The target was a phage protein from Eubacteriales, possibly a single domain of it.

Target sequence: MTIYVLHGYADGLIDPIANTDYEKVYEAMKTAYENALDGVTQEDSDREYSFLEGWSATAVVHGEWKEWQIARLEV

Starting nanobody (VHH), numbered sequentially along the chain: DVQLVESGGGLVHPGGSLRLSCAASGRLDYINSMGWFRQAPGKDREFVAAIKWENDRPYYADSVQGRFTISRDNDKNSVYLQMNSLKPEDTAVYYCAALDYVEEDGFYEPIVYWGRGTQVTVSS

Predicted starting complex, target first:
């Protein structure tokens, strides 16, 4: 059975989110990324190393580095 | 414990150059990337440059694009920042940072480590 796990480092290790449906885990990552960047203006240099990809996301917010990743596990 | 140690900071005139080095020590299981951030007096810390270990792809803040070059040593857990055409606006404490994956309970967890910083001053 394949499960997908969102894990990451955002002011410490996050509580993981797991599901057999990749899209649900991806939407969780996207939501976390978007929430982290809420209030960060386009003129902020932090946006220049902030990006969302299919299996990972990176956000720099007020000089803090946050990282998310989706792992694929066979159980 | 992981420690990041920056070096190469100093005082330079506008238009000058400096090369920053950052060496990681301690147990680093799987480095994903290393980079540089800076904090000027009275400002928030901001991104400067980063390099991905997987493919050596560099990333730069717009304010330093074309003037700074990030690189890494293939034989060491070290990252470098070549800073050319320095401006007074580049004056800041420069911090090295590393994203590492650490094995925990069957997962590799991302963890960000920070150095203590090195001062760069660009002035007449």
């Amino acid at each position: 059975m394949t499960i997908y796990v969102l894990h990451g480092y955002a002011d410490g290790l996050i509580d993981p989110i797991a599901n057999t449906d990749y899209e649900k885990v991806y939407e969780a990552m996207k939501t976390a990324y978007e929430n982290a960047l809420d209030g960060v203006t386009q003129e902020d240099s932090d946006r220049e190393y902030s990006f969302l990809e299919g299996w990972s996301a990176t956000a720099v917010v007020h000089g803090e580095w946050k990282e998310w990743q989706i792992a694929r596990l066979e159980v | 414990d992981v420690q990041l140690v920056e070096s190469g900071g100093g005082l330079v005139h506008p238009g000058g150059s400096l090369r920053l080095s950052c060496a990681a020590s301690g147990r680093l299981d799987y480095i994903n990337s290393m980079g540089w951030f800076r904090q000027a007096p009275g400002k928030d810390r901001e991104f400067v440059a980063a390099i991905k270990w997987e493919n050596d792809r560099p990333y730069y803040a717009d304010s330093v694009q074309g003037r700074f070059t990030i690189s890494r040593d293939n034989d060491k857990n070290s990252v470098y920042l070549q800073m050319n055409s320095l401006k007074p606006e580049d004056t800041a404490v420069y911090y090295c940072a590393a994203l590492d994956y650490v094995e925990e309970d069957g997962f590799y967890e991302p963890i960000v480590y920070w150095g203590r910083g090195t001062q760069v001053t660009v002035s007449s």

All structures, and all gains, losses and neutral effects described here, were computed rather than measured.

## Candidate 1: L99Y

L99Y was predicted to be damaging relative to the starting design, the initial baseline. In the binder's CDR3, Leu99 had packed against target Trp65 and Glu67. The mutant could not be placed reliably, perhaps because a tyrosine ring was too bulky there.

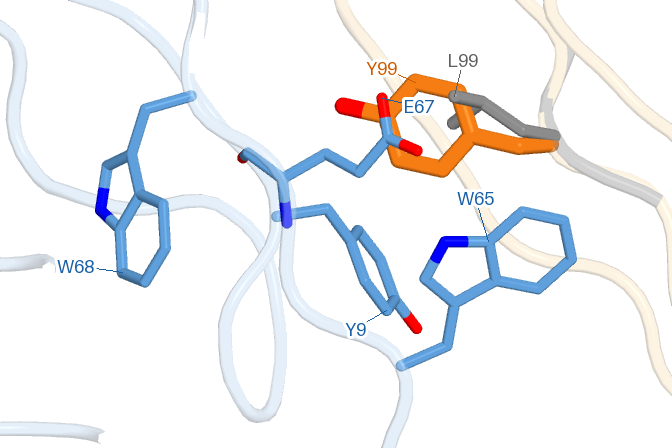
L99Y near target Trp65 and Glu67, with the old side chain gray, the new one orange and target residues blue. In every panel, a dashed line is a polar contact in that particular model; the discussion ignores those that don't recur across predictions.

## Candidate 2: Y101H and P110I

This CDR3 pair was strongly disfavored by the calculation. Binder Tyr101 had rested on target Gln69, and Pro110 on target His7, Gly8 and Tyr9. No dependable pose emerged, and the loss could not be assigned to either mutation.

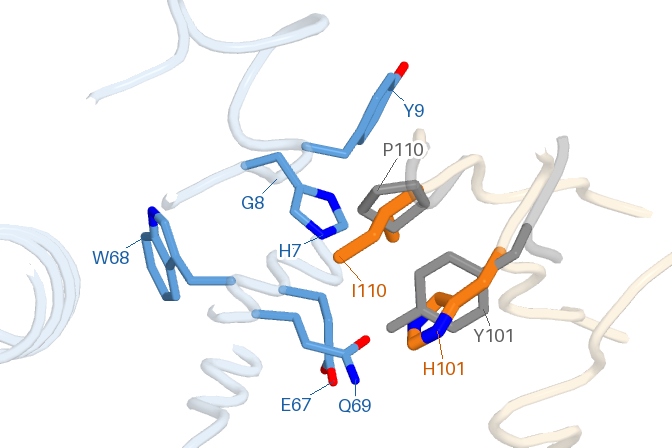
Y101H and P110I near target His7, Gly8, Tyr9 and Gln69.

## Candidate 3: Y101L and V112W

Together, Y101L and V112W gave a large predicted loss. Leucine removed the binder ring that met target Gln69, while tryptophan replaced a small CDR3 valine touching target Tyr9 and Trp65. Crowding was plausible, but the pose was too uncertain to show it.

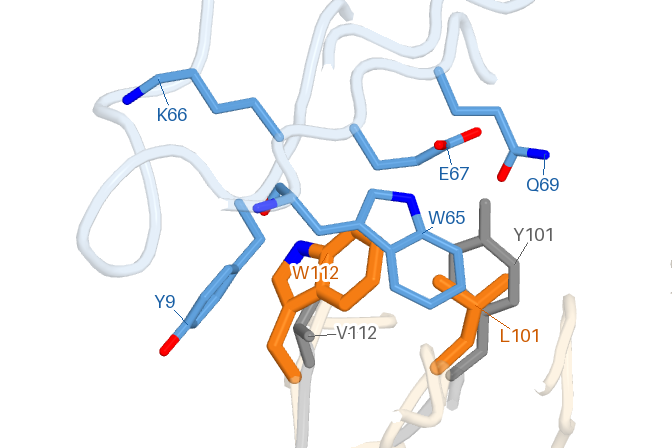
V112W and Y101L laid onto the earlier design's pose, near target Tyr9, Trp65 and Gln69.

## Candidate 4: P110V

P110V alone was expected to make a much weaker binder, and its placement was uncertain. Valine is also hydrophobic, but lacks the ring that restrains proline's backbone. That restraint may have held CDR3 against target His7, Gly8 and Tyr9.

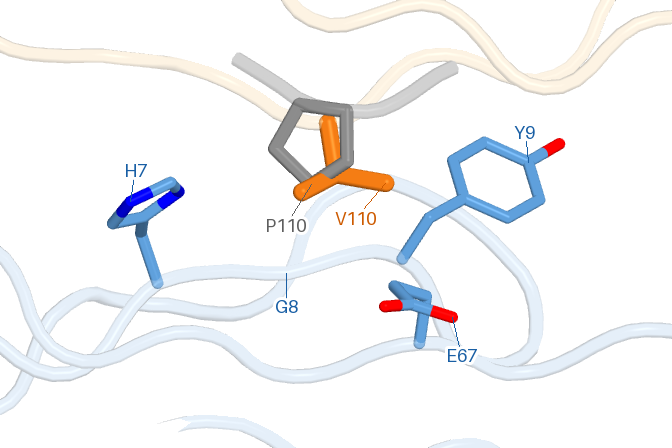
P110V near target His7, Gly8 and Tyr9.

## Candidate 5: L99K and E104D

These CDR3 mutations were predicted to destabilize the complex severely. Binder Glu104 had no lasting target contact, whereas Leu99 lay against target Trp65 and Glu67. Lysine might have paired with that glutamate, but no reliable pose supported the idea.

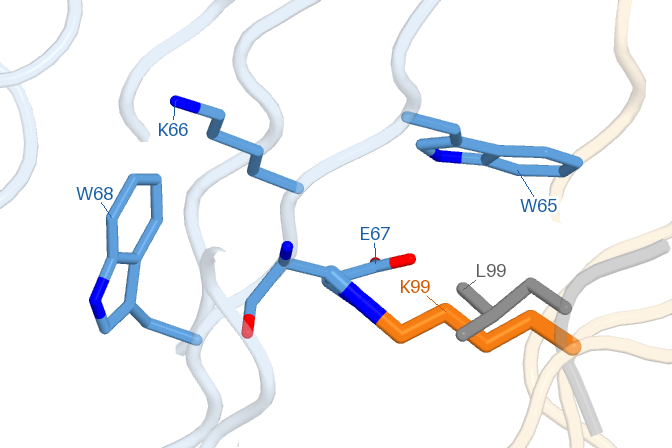
L99K near target Trp65 and Glu67.

## Candidate 6: E104S

E104S was predicted to be tolerated, and the baseline was unchanged. Neither glutamate nor serine at this binder position engaged the target consistently, which probably explained why the charge was dispensable.

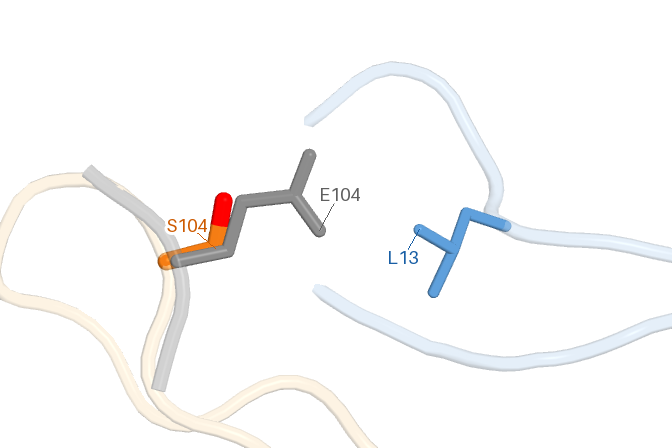
E104S near target Leu13.

## Candidate 7: Y108F and I111V

The calculation was indifferent to Y108F with I111V, so neither was kept. In CDR3, Tyr108 had made a backbone hydrogen bond to target His7, and Ile111 had packed on target Tyr9. Phenylalanine only grazed target His7 and Gln69, and valine only grazed Tyr9, suggesting that the original contacts contributed little.

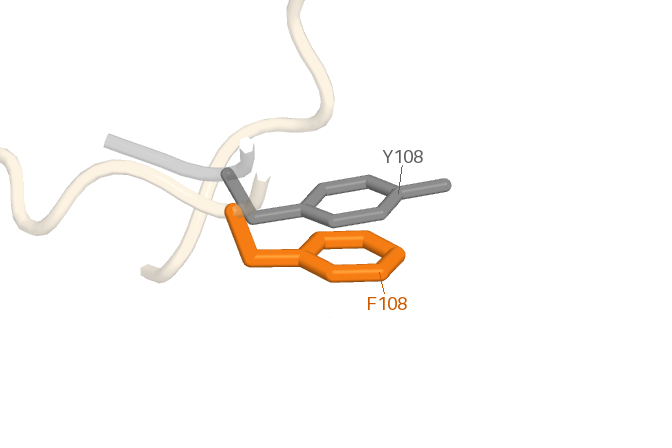
Y108F, with no target residue close enough to be drawn.

## Candidate 8: S33D and Y108F

Combining S33D with Y108F produced a predicted loss and no trustworthy pose. Binder Ser33, in CDR1, had touched target Trp65, an awkward neighbor for a carboxylate that needs hydration. The previous neutral pair included Y108F, so aspartate was the likelier cause, though it was not tested alone.

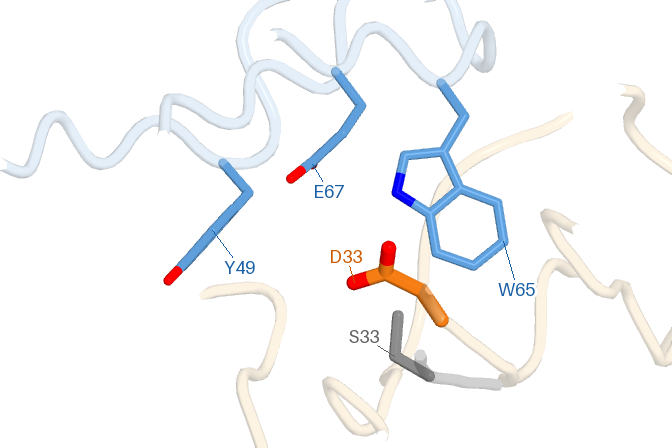
S33D near target Tyr49, Trp65 and Glu67.

## Candidate 9: K52R

K52R was predicted to be advantageous and became the baseline. In CDR2, lysine had only brushed target Tyr49, Phe51 and Thr58, whereas arginine packed on Phe51. Its flat guanidinium group probably suited the aromatic ring better.

Elsewhere, binder Phe47 reached target Val60, and binder Tyr101 gained packing and a hydrogen bond with target Glu67. The hydrogen bond from binder Glu46 to target Ser45 disappeared.

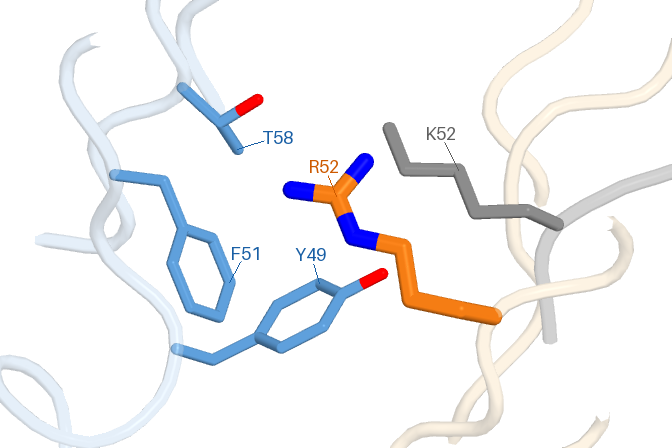
K52R near target Tyr49, Phe51 and Thr58.

## Candidate 10: Y59I

Y59I was predicted to be highly damaging, and the mutant found no convincing pose. Binder Tyr59, in CDR2, had packed against target Tyr49 and Phe51. A branched aliphatic side chain apparently could not replace a ring on this aromatic patch.

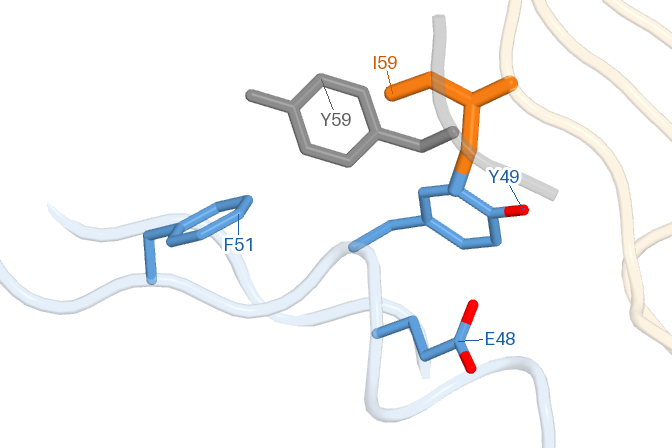
Y59I near target Tyr49 and Phe51.

## Candidate 11: N32R and S33K

The calculation strongly disfavored this CDR1 pair. Binder Arg32 formed salt bridges with target Glu53 and Glu67, where asparagine had merely skimmed target Tyr49. Lys33 still met target Trp65, but traded serine's packing and hydrogen bond with Tyr49 for a hydrogen bond to target Thr58.

Neighboring contacts also shifted. Binder Ala50 moved from Tyr49 to Trp65, Ala97 left Trp65, and Phe37 left target Val60. The long side chains may have disturbed more packing than their new bonds repaid.

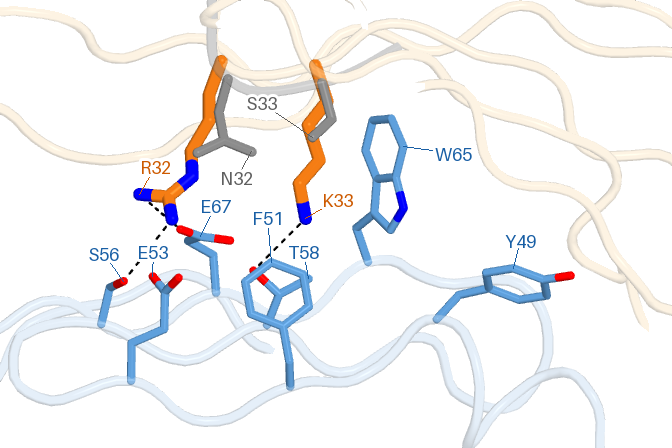
N32R and S33K near target Tyr49, Glu53, Thr58, Trp65 and Glu67.

## Candidate 12: Y59G

Y59G was expected to give a weaker binder. Glycine lost the packing on target Phe51 and hardly reached target Tyr49, while binder Tyr101 stopped packing on target Glu67. This again pointed to the ring's value, although the contacts did not explain why glycine cost less than isoleucine.

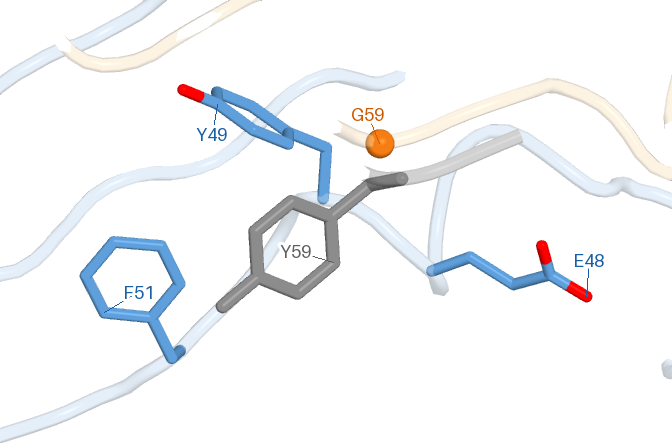
Y59G near target Tyr49 and Phe51.

## Candidate 13: L99S and E109I

L99S with E109I gave a predicted gain, and both joined K52R in the baseline. Binder Ser99 kept leucine's contacts with target Trp65 and Glu67 and added a hydrogen bond to Glu67. Ile109 retained packing on target His7 but lost glutamate's hydrogen bond to it.

Binder Asn32 also bonded to Glu67, Tyr101 switched its hydrogen bond from Glu67 to target Gln69, and Pro110 shifted from target Tyr9 toward His7. A small donor seemed to suit Glu67, but the two mutations were never separated.

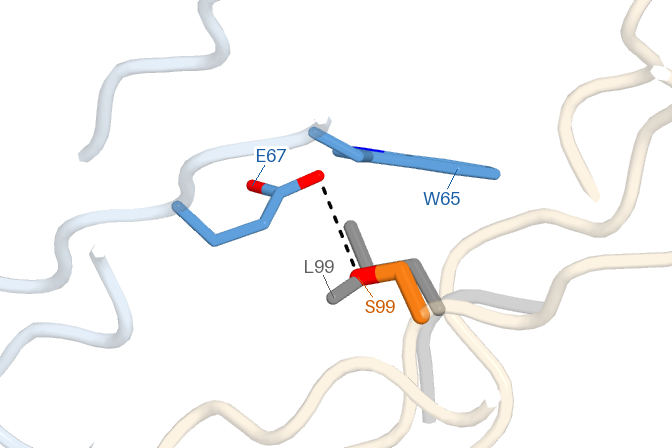
L99S near target Trp65 and Glu67.

## Candidate 14: S33D and S99R

A large predicted loss followed S33D with S99R, and the pose became unreliable. The two binder serines had touched target Trp65 while hydrogen-bonding to target Tyr49 and Glu67, respectively. Larger, charged replacements may have fitted poorly beside the tryptophan.

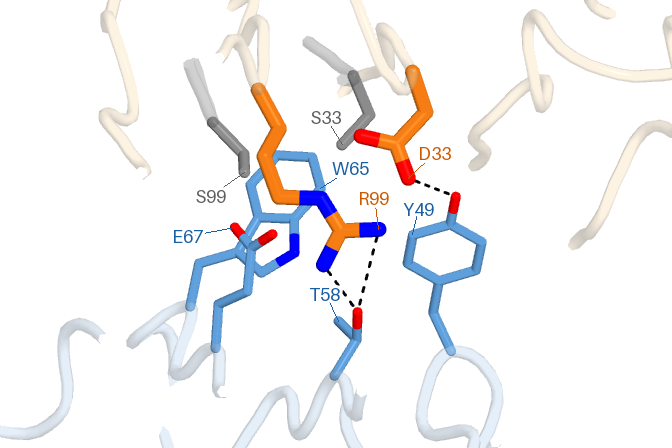
S33D and S99R near target Tyr49, Trp65 and Glu67.

## Candidate 15: A98R and S99E

A98R with S99E was predicted to destabilize the complex greatly. In CDR3, arginine replaced an alanine at the fringe of target Trp65, and glutamate replaced the hydrogen-bond donor to target Glu67. Crowding or repulsion between carboxylates could have contributed, but no credible pose distinguished them.

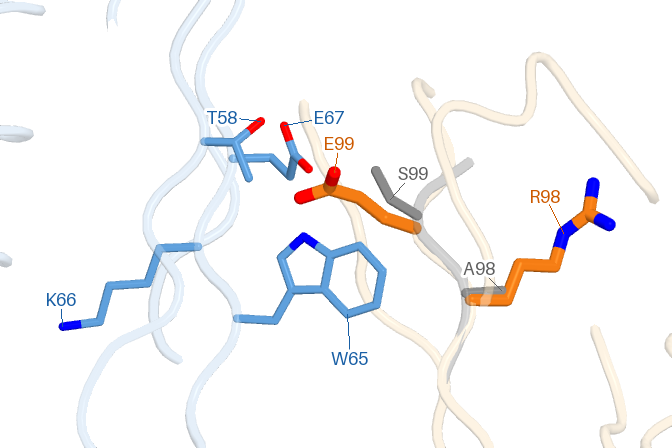
A98R and S99E laid onto the earlier design's pose, near target Trp65 and Glu67.

## Candidate 16: I109V and P110N

This pair was expected to make a far weaker binder. Val109 still packed on target His7. Binder Asn110 made a backbone hydrogen bond to His7, but kept only Glu67 from proline's packing on target His7, Gly8, Glu67, Trp68 and Gln69. Binder Phe107 also lost target His7 and Ala71. Given the P110V result, removing proline was the probable cause.

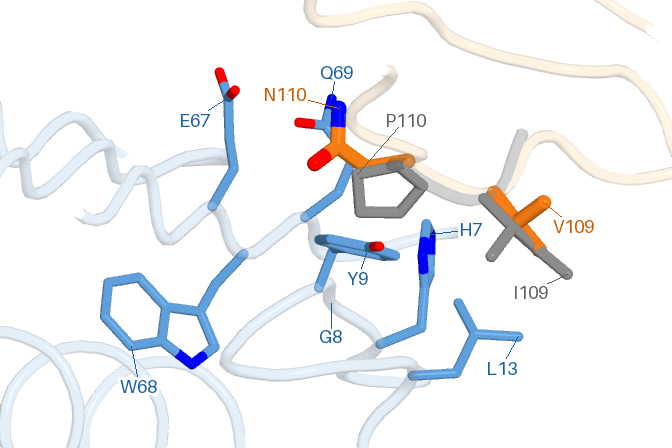
I109V and P110N near target His7, Gly8, Glu67, Trp68 and Gln69.

## Candidate 17: A50T and F107N

The calculation favored A50T with F107N, and both entered the baseline. In CDR2, Thr50 kept alanine's contact with target Tyr49 and also reached target Trp65. In CDR3, Asn107 gave up phenylalanine's contact with target Val5, retained target His7, Ala71 and Leu73, and added a hydrogen bond to His7. Binder Phe47 gained packing on target Glu48. Either fuller packing or the new polar bond could have explained the gain.

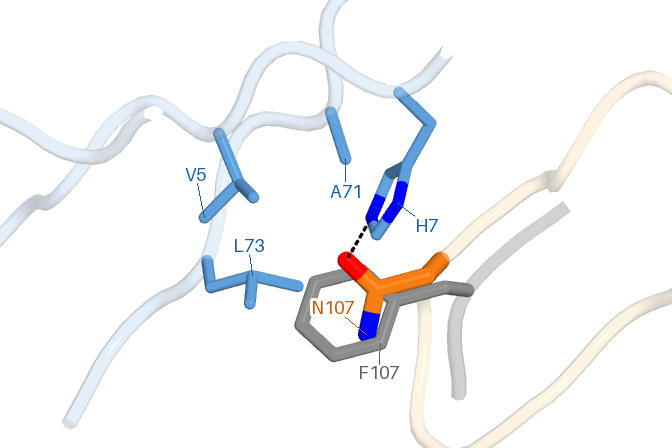
F107N near target Val5, His7, Ala71 and Leu73.

## Candidate 18: Y108F

Alone, Y108F was predicted to be neutral and was not retained. Both binder rings made only glancing contact with target His7 and Gln69, so the hydroxyl appeared unimportant.

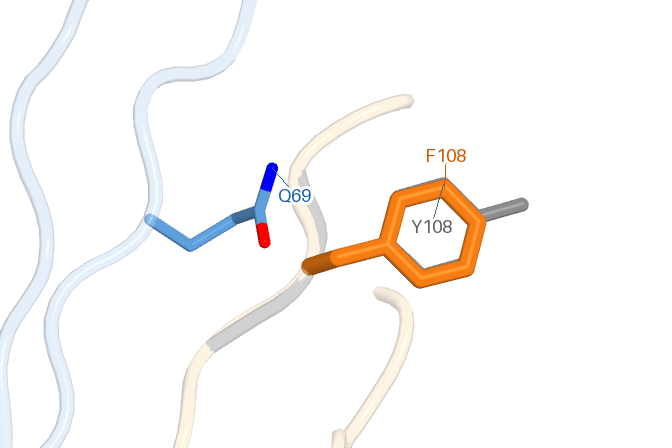
Y108F near target Gln69.

## What the predictions favored

The best design carried A50T, K52R, L99S, F107N and E109I. It was expected to be a much stronger binder than the start, and its interface was modelled with confidence.

Final sequence: DVQLVESGGGLVHPGGSLRLSCAASGRLDYINSMGWFRQAPGKDREFVATIRWENDRPYYADSVQGRFTISRDNDKNSVYLQMNSLKPEDTAVYYCAASDYVEEDGNYIPIVYWGRGTQVTVSS

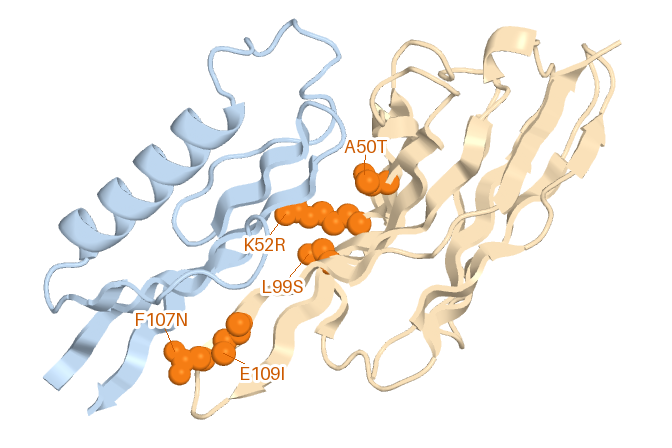
The final complex, with the target pale blue, the binder pale orange and side chains that differ from the start as orange spheres.

Around target Trp65, the predictions favored compact, uncharged binder residues: Ser33, Thr50, Ala97, Ser99 and Val112. Target Tyr49 and Phe51 suited the ring of binder Tyr59. Arginine was preferred to lysine at binder position 52, and it ended in a salt bridge with target Glu53. In the framework, Phe37 and Phe47 covered target Val60, and Arg45 paired with target Glu64, although none was varied.

Neutral binder groups supplied hydrogen bonds: Asn32 and Ser99 to target Glu67, Tyr101 to Gln69, and Asn107 to His7. Beside target His7 and Gly8, the calculation favored keeping binder Pro110, while positions 104, 108 and 111 tolerated the modest changes tried.

The predictions argued against replacing binder Pro110 or Tyr59, and against bulky or charged residues near target Trp65, although most evidence for the latter came from paired mutations. Even new salt bridges accompanied a predicted loss when the surrounding packing was disturbed.